The target is a bacterial cytochrome c.

Target sequence: MDRGVIIYEDFCMNCHLVDGEGVENVIPPLALSDFLMKNREESLKVVKFGQSGKIVVNGKTYNGTMTAMGLTGQEIADVMNYITNSFGNSNAIKFTEQEVLKIEK

Starting antibody Fv, with heavy (HC) and light (LC) chains each numbered sequentially: VH: EVQLVESGAEVKKPGSSVKVSCKASGYTFTSYLIHWVRQAPGQGLEWMGGIYPKKDRTYYAQKFQGRVTITADESTSTAYMELSSLRSEDTAVYYCARLKLGYNNELDVWGQGTTVTVSS VL: QSALTQPASVSGSLGQSVTISCTGTSSDRRGLQFLSWYQQHPGKAPNLMIYETNRPSGVSNRFSGSKSGNTASLTISGLQAEDEADYYCSSVGSGFSIVFGGGTKLTVL

Every structure and outcome here is a computed prediction, and none comes from a measurement.

Q: HC Leu101 rests against target Leu17, while LC Gln33 grazes target Phe11, Asn14 and Met69. How does a variant with HC Leu101Asn and LC Gln33Leu compare with its parent, the best design so far?

A: The modelled interface deteriorates, and the starting design remains the parent. The variant cannot be placed reliably, so its contacts are unknown. A polar amide may be a poor partner for target Leu17, but either replacement could be responsible.

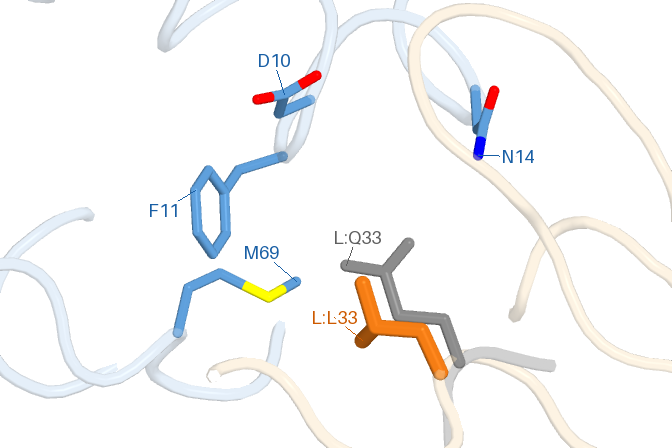
LC Gln33Leu near target Asp10, Phe11, Asn14 and Met69, with the old side chain gray, the new one orange and the target blue. The close-ups each come from a single predicted structure, whose polar contacts are dashed; the text follows the consensus of the predictions, so the two can differ.

Q: LC Arg29 forms a salt bridge with target Glu75 and a hydrogen bond to the Gly70 backbone. LC Ser94 hydrogen-bonds to target Asp10. What do LC Arg29Thr and Ser94Tyr do?

A: They are predicted to be harmful and are dropped. No dependable binding geometry emerges. Threonine lacks arginine's charge and reach, and tyrosine may fit poorly beside target Asp10.

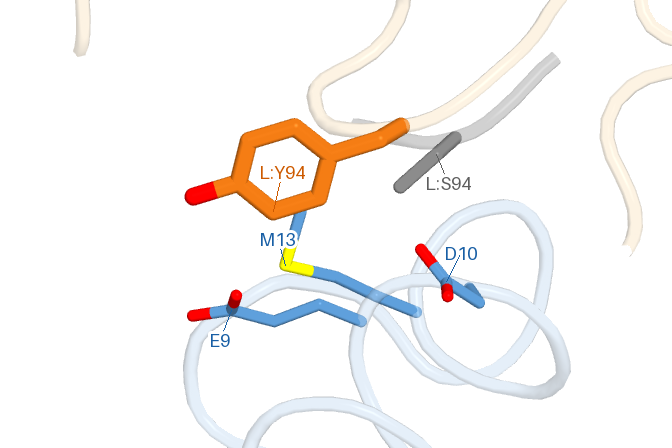
LC Ser94Tyr beside target Glu9, Asp10 and Met13.

Q: HC Lys55 lies against target Val18 and pairs with Asp19, while LC Phe34 contacts target Cys15. What follows from HC Lys55Met with LC Phe34Leu?

A: The calculation disfavors the variant and leaves its placement uncertain, so the parent stays. Methionine cannot form a salt bridge, and leucine may cover target Cys15 less well than a ring does.

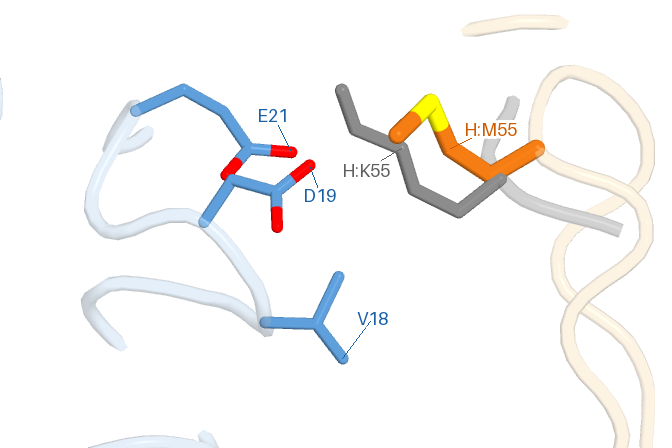
HC Lys55Met, overlaid on the parent's pose, with target Val18, Asp19 and Glu21.

Q: HC Lys55Arg keeps the charge facing target Asp19, and LC Gln33Asn shortens the amide near target Phe11, Asn14 and Met69. How does this pair fare?

A: It is predicted to be damaging and is not kept. There are no trustworthy contacts to inspect. Both replacements preserve chemical class, which suggests that length or shape matters at one position or both.

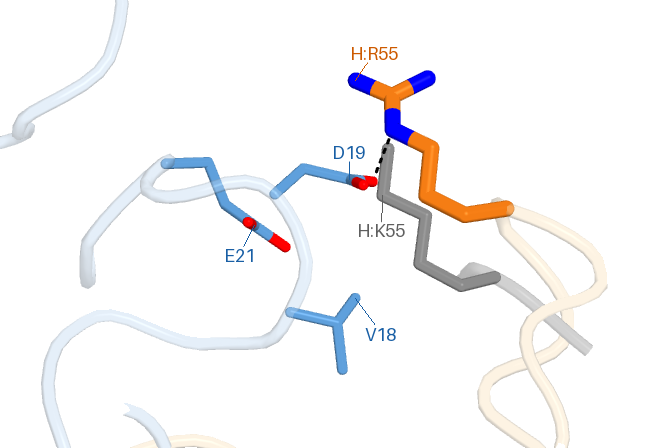
HC Lys55Arg with target Val18, Asp19 and Glu21.

Q: Neither HC Glu106 in CDR-H3 nor LC Leu35 in CDR-L1 touches the target consistently. What happens with HC Glu106Pro and LC Leu35Ile?

A: The modelled interface improves greatly, and this variant becomes the parent. The new residues make no lasting target contact either. However, HC Tyr103 gains a hydrogen bond to the target's Val26 backbone and packing against Gly64, while LC Phe96 loses contact with target Leu17. Proline restricts backbone motion and may hold CDR-H3 in a useful shape, though its effect cannot be separated from the isoleucine's.

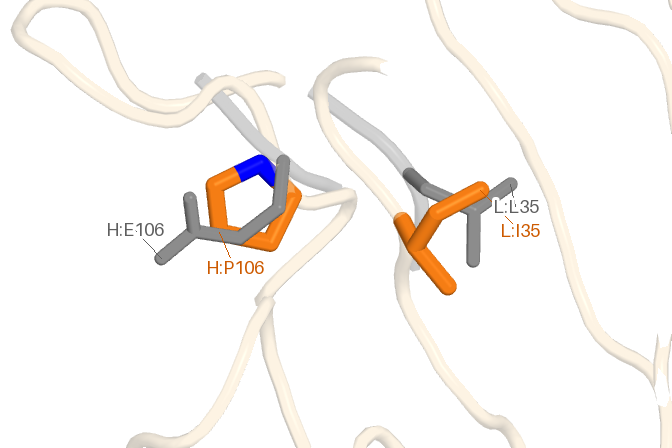
HC Glu106Pro and LC Leu35Ile, with no target residue near enough to draw.

Q: HC Arg57 in CDR-H2 only brushes target Val18, and LC Leu32 in CDR-L1 has no regular target partner. What about HC Arg57Lys with LC Leu32Phe?

A: The pair is predicted to be advantageous and is carried into the new parent. Neither new side chain steadily engages the target. HC Tyr59 and LC Phe96 gain packing against target Met13, while HC Lys55 loses a salt bridge to target Glu21. The benefit seems indirect, perhaps from loops settling around the nonpolar methionine.

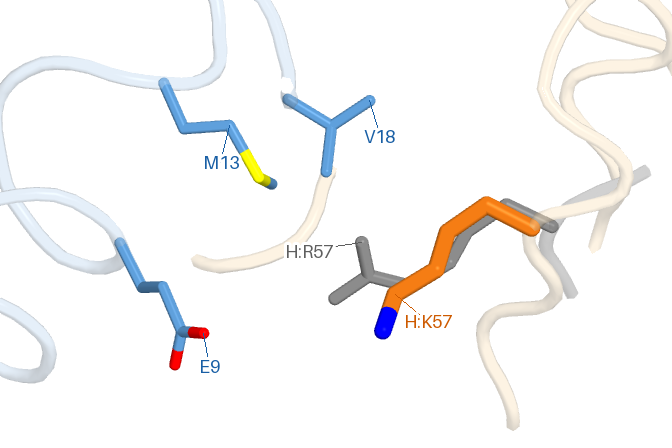
HC Arg57Lys with target Glu9, Met13 and Val18.

Q: LC Arg30 hydrogen-bonds to the target's Asp10 backbone and leans on Phe11. LC Phe96 covers target Met13 and Asn14, with a backbone hydrogen bond to the latter. How do LC Arg30Ile and Phe96Thr perform?

A: They are strongly disfavored by the calculation, which finds no convincing pose, and the parent stands. The shorter, branched side chains probably cannot span the same surface.

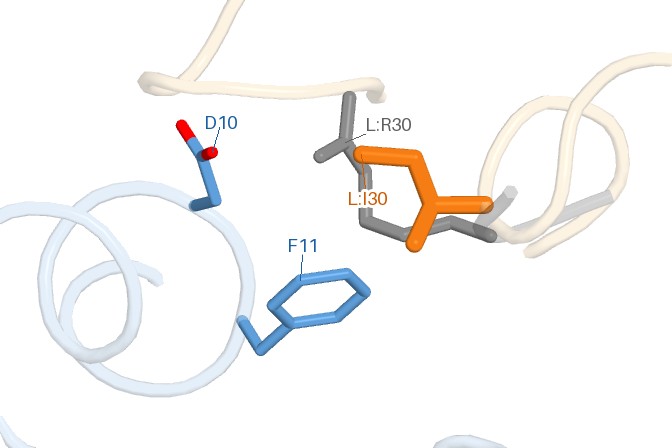
LC Arg30Ile beside target Asp10 and Phe11.

Q: In CDR-H3, HC Leu101 contacts target Leu17, and HC Gly102 skims target Asn14, Cys15, Val23, Val26 and Ile27. What comes of HC Leu101Val with Gly102Leu?

A: The modelled interface deteriorates sharply, with no reliable placement, and both are discarded. Valine may fall short of target Leu17, while a side chain added at the closely surrounded glycine may clash.

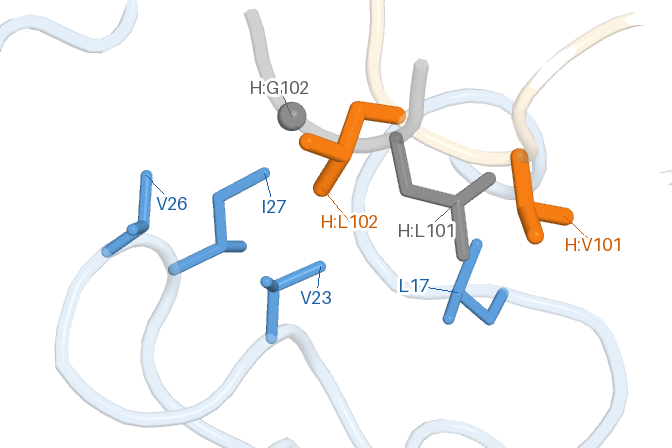
HC Leu101Val and Gly102Leu among target Leu17, Val23, Val26 and Ile27.

Q: HC Tyr103 lies on target Val26 and Ile27 and hydrogen-bonds to the Val26 backbone. LC Phe96 sits over target Met13 and Asn14. What is the effect of HC Tyr103Thr with LC Phe96Asn?

A: It is predicted to be very harmful, so the parent is retained. The new contacts cannot be assigned, but exchanging two aromatic rings for small polar groups likely removes much of the packing.

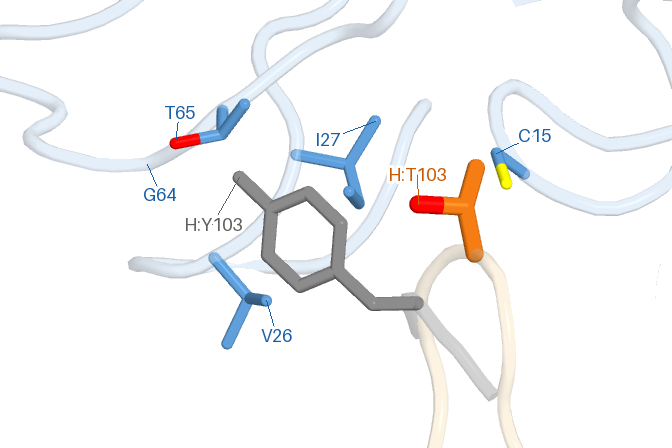
HC Tyr103Thr with target Cys15, Val26, Ile27, Gly64 and Thr65.

Q: HC Lys55 touches target Val18 and forms a salt bridge with Asp19, whereas LC Val92 just reaches target Asn14. How does HC Lys55Tyr with LC Val92Ile compare?

A: The calculation heavily disfavors it, and it is set aside. The tyrosine keeps the packing and hydrogen-bonds to target Glu21 but offers Asp19 no charge. The isoleucine still only grazes target Asn14. HC Lys54 gains a salt bridge to target Glu21, and HC Tyr52 shifts from target Leu17 to Val18. Hydrogen bonds from LC Arg29 to target Gly70 and from LC Phe96 to target Asn14 disappear. These losses apparently outweigh the gains.

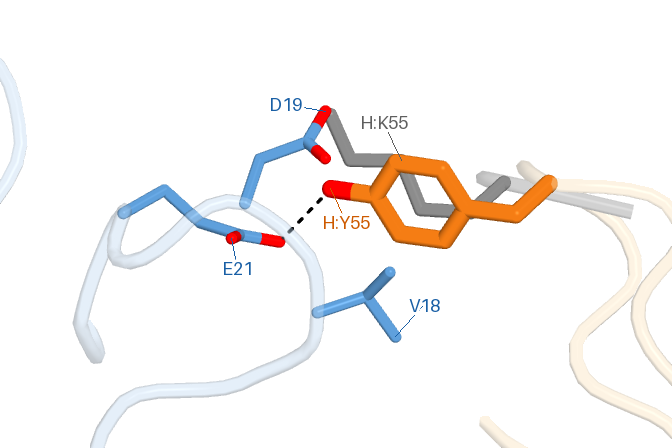
HC Lys55Tyr near target Val18, Asp19 and Glu21.

Q: HC Tyr52 and Leu101 both press against target Leu17. What do HC Tyr52Phe and Leu101Val bring?

A: They are predicted to be severely damaging, yield no well-defined complex and are rejected. Both residues remain hydrophobic, so the leucine's reach or the tyrosine's hydroxyl may be what is missed.

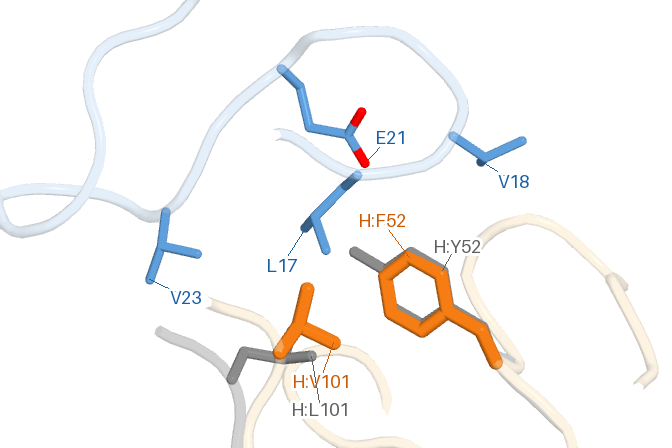
HC Tyr52Phe and Leu101Val, overlaid on the parent's pose, with target Leu17, Val18, Glu21 and Val23.

Q: LC Arg30 engages the target's Asp10 backbone and Phe11, and LC Gly95 lightly touches target Glu9, Met13 and Asn14. What results from LC Arg30Lys with Gly95Ala?

A: The pair is predicted to be tolerated, with about no change, so the parent stays. Lysine lies along target Asp10 and Phe11 and forms a salt bridge with Asp10, while alanine keeps the glycine's light contacts. Another long, positive side chain seems able to serve at LC position 30.

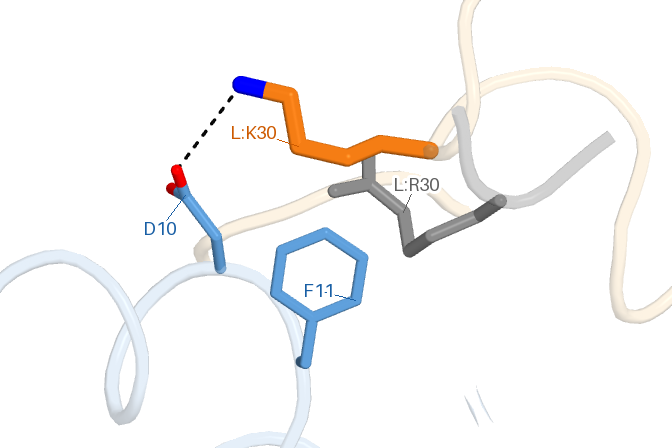
LC Arg30Lys with target Asp10 and Phe11.

Q: HC Pro106 and LC Phe32 have no persistent target contacts. What if HC Pro106Glu and LC Phe32Leu restore the starting residues?

A: The modelled interface deteriorates greatly and the pose becomes uncertain, so proline and phenylalanine remain. At least one of them appears to matter, plausibly by shaping its loop. HC Lys57 and LC Ile35, both still present, do not sustain the gains without them.

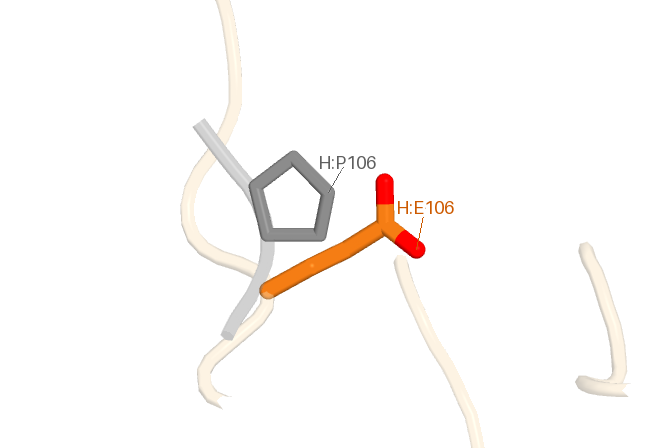
HC Pro106Glu, with no target residue close enough to show.

Q: HC Tyr59 rests on target Met13, and LC Val92 makes only faint contact with target Asn14. How do HC Tyr59Lys and LC Val92Leu fare?

A: This variant is strongly disfavored by the calculation and goes no further. Leucine packs against target Asn14, but lysine finds no steady partner. HC Lys57 gains contact with target Val18, and LC Gly95 gains a backbone hydrogen bond with target Glu9. HC Tyr103 leaves target Val26 and Ile27 for Cys15, losing its hydrogen bond. The two tyrosines' former contacts were probably worth more than the new ones.

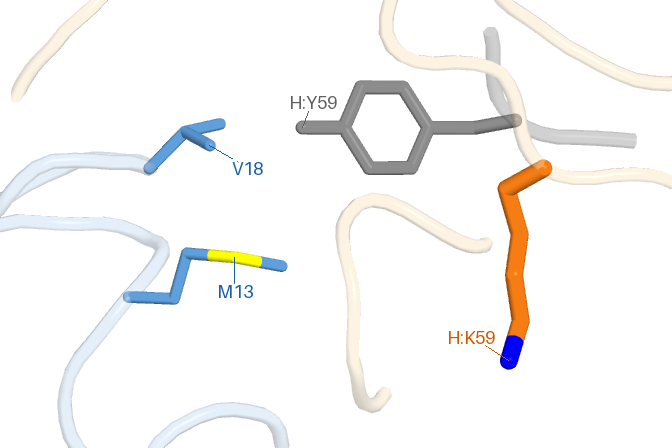
HC Tyr59Lys near target Met13 and Val18.

Q: HC Tyr52 contacts target Leu17, while LC Arg29 engages target Phe11, the Gly70 backbone and Glu75. What happens with HC Tyr52Phe and LC Arg29Tyr?

A: The pair is predicted to be highly damaging and is dropped. Phenylalanine still touches target Leu17, and HC Lys55 gains a salt bridge to target Glu21, but LC Tyr29 holds no stable contact. Losing the arginine's salt bridge, hydrogen bond and packing is the likelier cause.

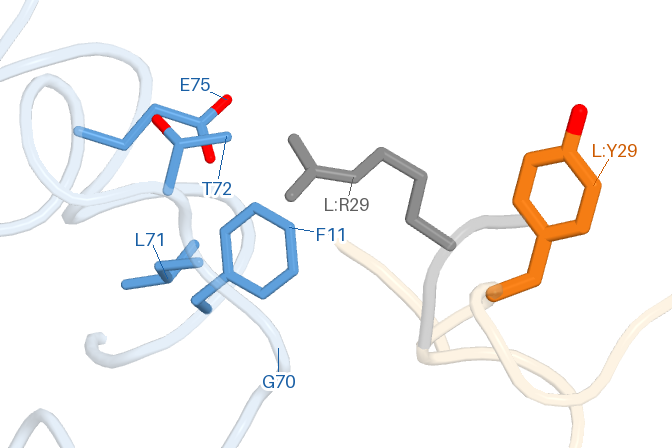
LC Arg29Tyr with target Phe11, Gly70, Leu71, Thr72 and Glu75.

Q: LC Arg29 pairs with target Glu75, and LC Ser94 hydrogen-bonds to target Asp10. Where do LC Arg29Phe and Ser94Arg lead?

A: The modelled interface deteriorates, and the parent is kept. Phenylalanine does not engage the target, while the new arginine lies against target Glu9 and Asp10, forming a salt bridge with the latter. HC Lys55 gains a salt bridge to target Glu21, and HC Tyr103 reaches target Thr65. However, HC Tyr52, Lys55 and Tyr59 lose packing against target Leu17, Asp19 and Met13, respectively. The added charge pairs seem unable to cover the losses.

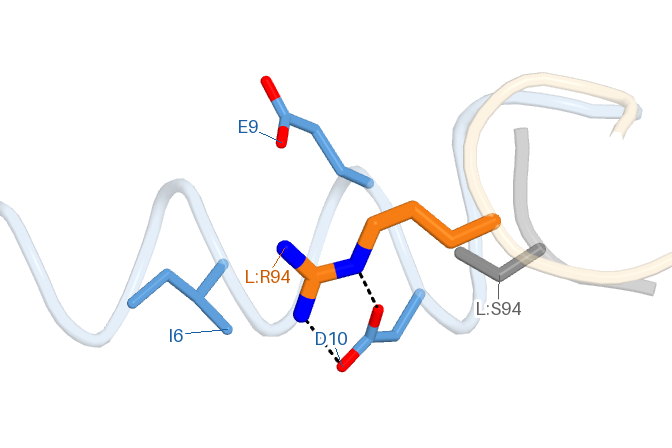
LC Ser94Arg beside target Ile6, Glu9 and Asp10.

Q: HC Asn105 brushes target Asn14, and LC Phe96 covers target Met13 and Asn14. What do HC Asn105Phe and LC Phe96Leu do?

A: They are predicted to be very harmful and are not adopted. No clear pose is available to explain this. The new ring may crowd target Asn14, or leucine may be a poor substitute for a flat aromatic face.

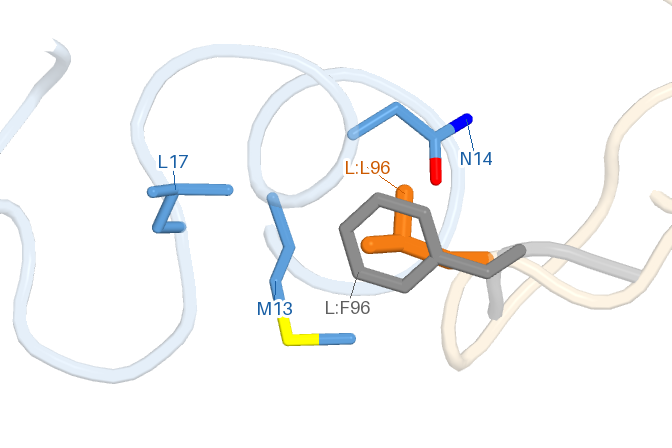
LC Phe96Leu with target Met13, Asn14 and Leu17.

Q: HC Gly102 sits close to target Asn14, Cys15, Val23, Val26 and Ile27, and LC Arg30 contacts target Asp10 and Phe11. How does HC Gly102Ile with LC Arg30Trp compare?

A: The calculation strongly disfavors the variant and cannot position it with confidence, so the parent stands. Added bulk may obstruct either site, and tryptophan also removes a positive charge beside target Asp10.

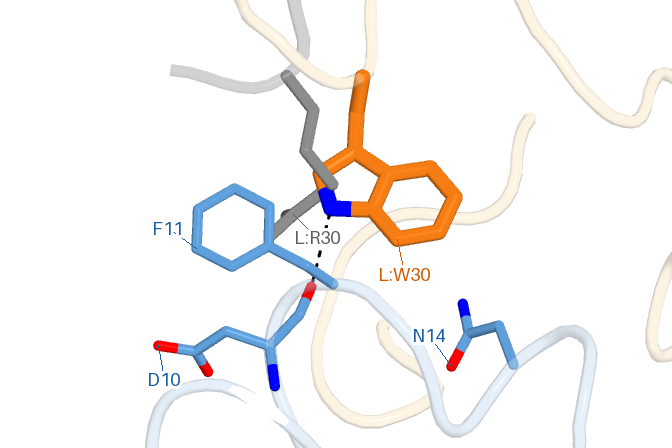
LC Arg30Trp near target Asp10, Phe11 and Asn14.

The best design overall carries HC Arg57Lys and Glu106Pro with LC Leu32Phe and Leu35Ile. The calculation favors it greatly over the start, and its interface is predicted with moderate confidence.

Final sequence: VH: EVQLVESGAEVKKPGSSVKVSCKASGYTFTSYLIHWVRQAPGQGLEWMGGIYPKKDKTYYAQKFQGRVTITADESTSTAYMELSSLRSEDTAVYYCARLKLGYNNPLDVWGQGTTVTVSS VL: QSALTQPASVSGSLGQSVTISCTGTSSDRRGFQFISWYQQHPGKAPNLMIYETNRPSGVSNRFSGSKSGNTASLTISGLQAEDEADYYCSSVGSGFSIVFGGGTKLTVL

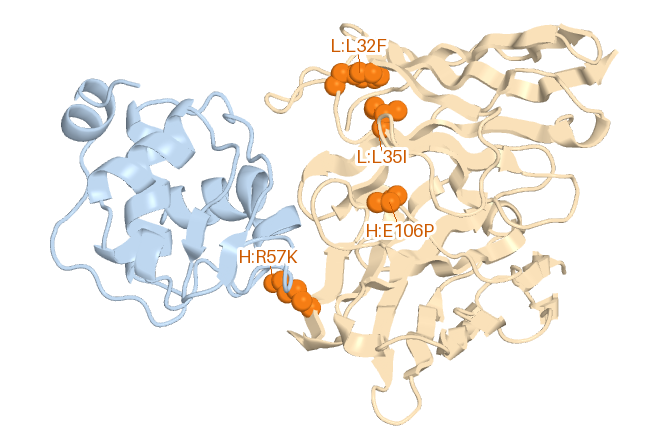
The whole final complex, with the target pale blue, the binder pale orange and side chains that differ from the start as orange spheres.

Against this target, the predictions favor aromatic and hydrophobic packing: HC Tyr52 and Leu101 on target Leu17, HC Tyr103 on target Val26 and Ile27, and HC Tyr59 and LC Phe96 on target Met13. They also favor long, positive side chains near the acidic residues, with HC Lys55 at target Asp19, LC Arg29 at target Glu75, and arginine or lysine at LC position 30 beside target Asp10. Hydrogen bonds from LC Ser94 to target Asp10, and from the LC Gly93 and Phe96 backbones to target Asn14, complete the interface.

The predicted gains come from positions without steady target contact, probably through loop shape, so HC Pro106 and LC Phe32 are best kept together. The predictions disfavor variants that shorten HC Leu101, put bulk at HC Gly102, remove the contacting aromatic rings, or take the charge from HC Lys55 or LC Arg29. Because every variant combines two replacements, each single-position preference remains an inference.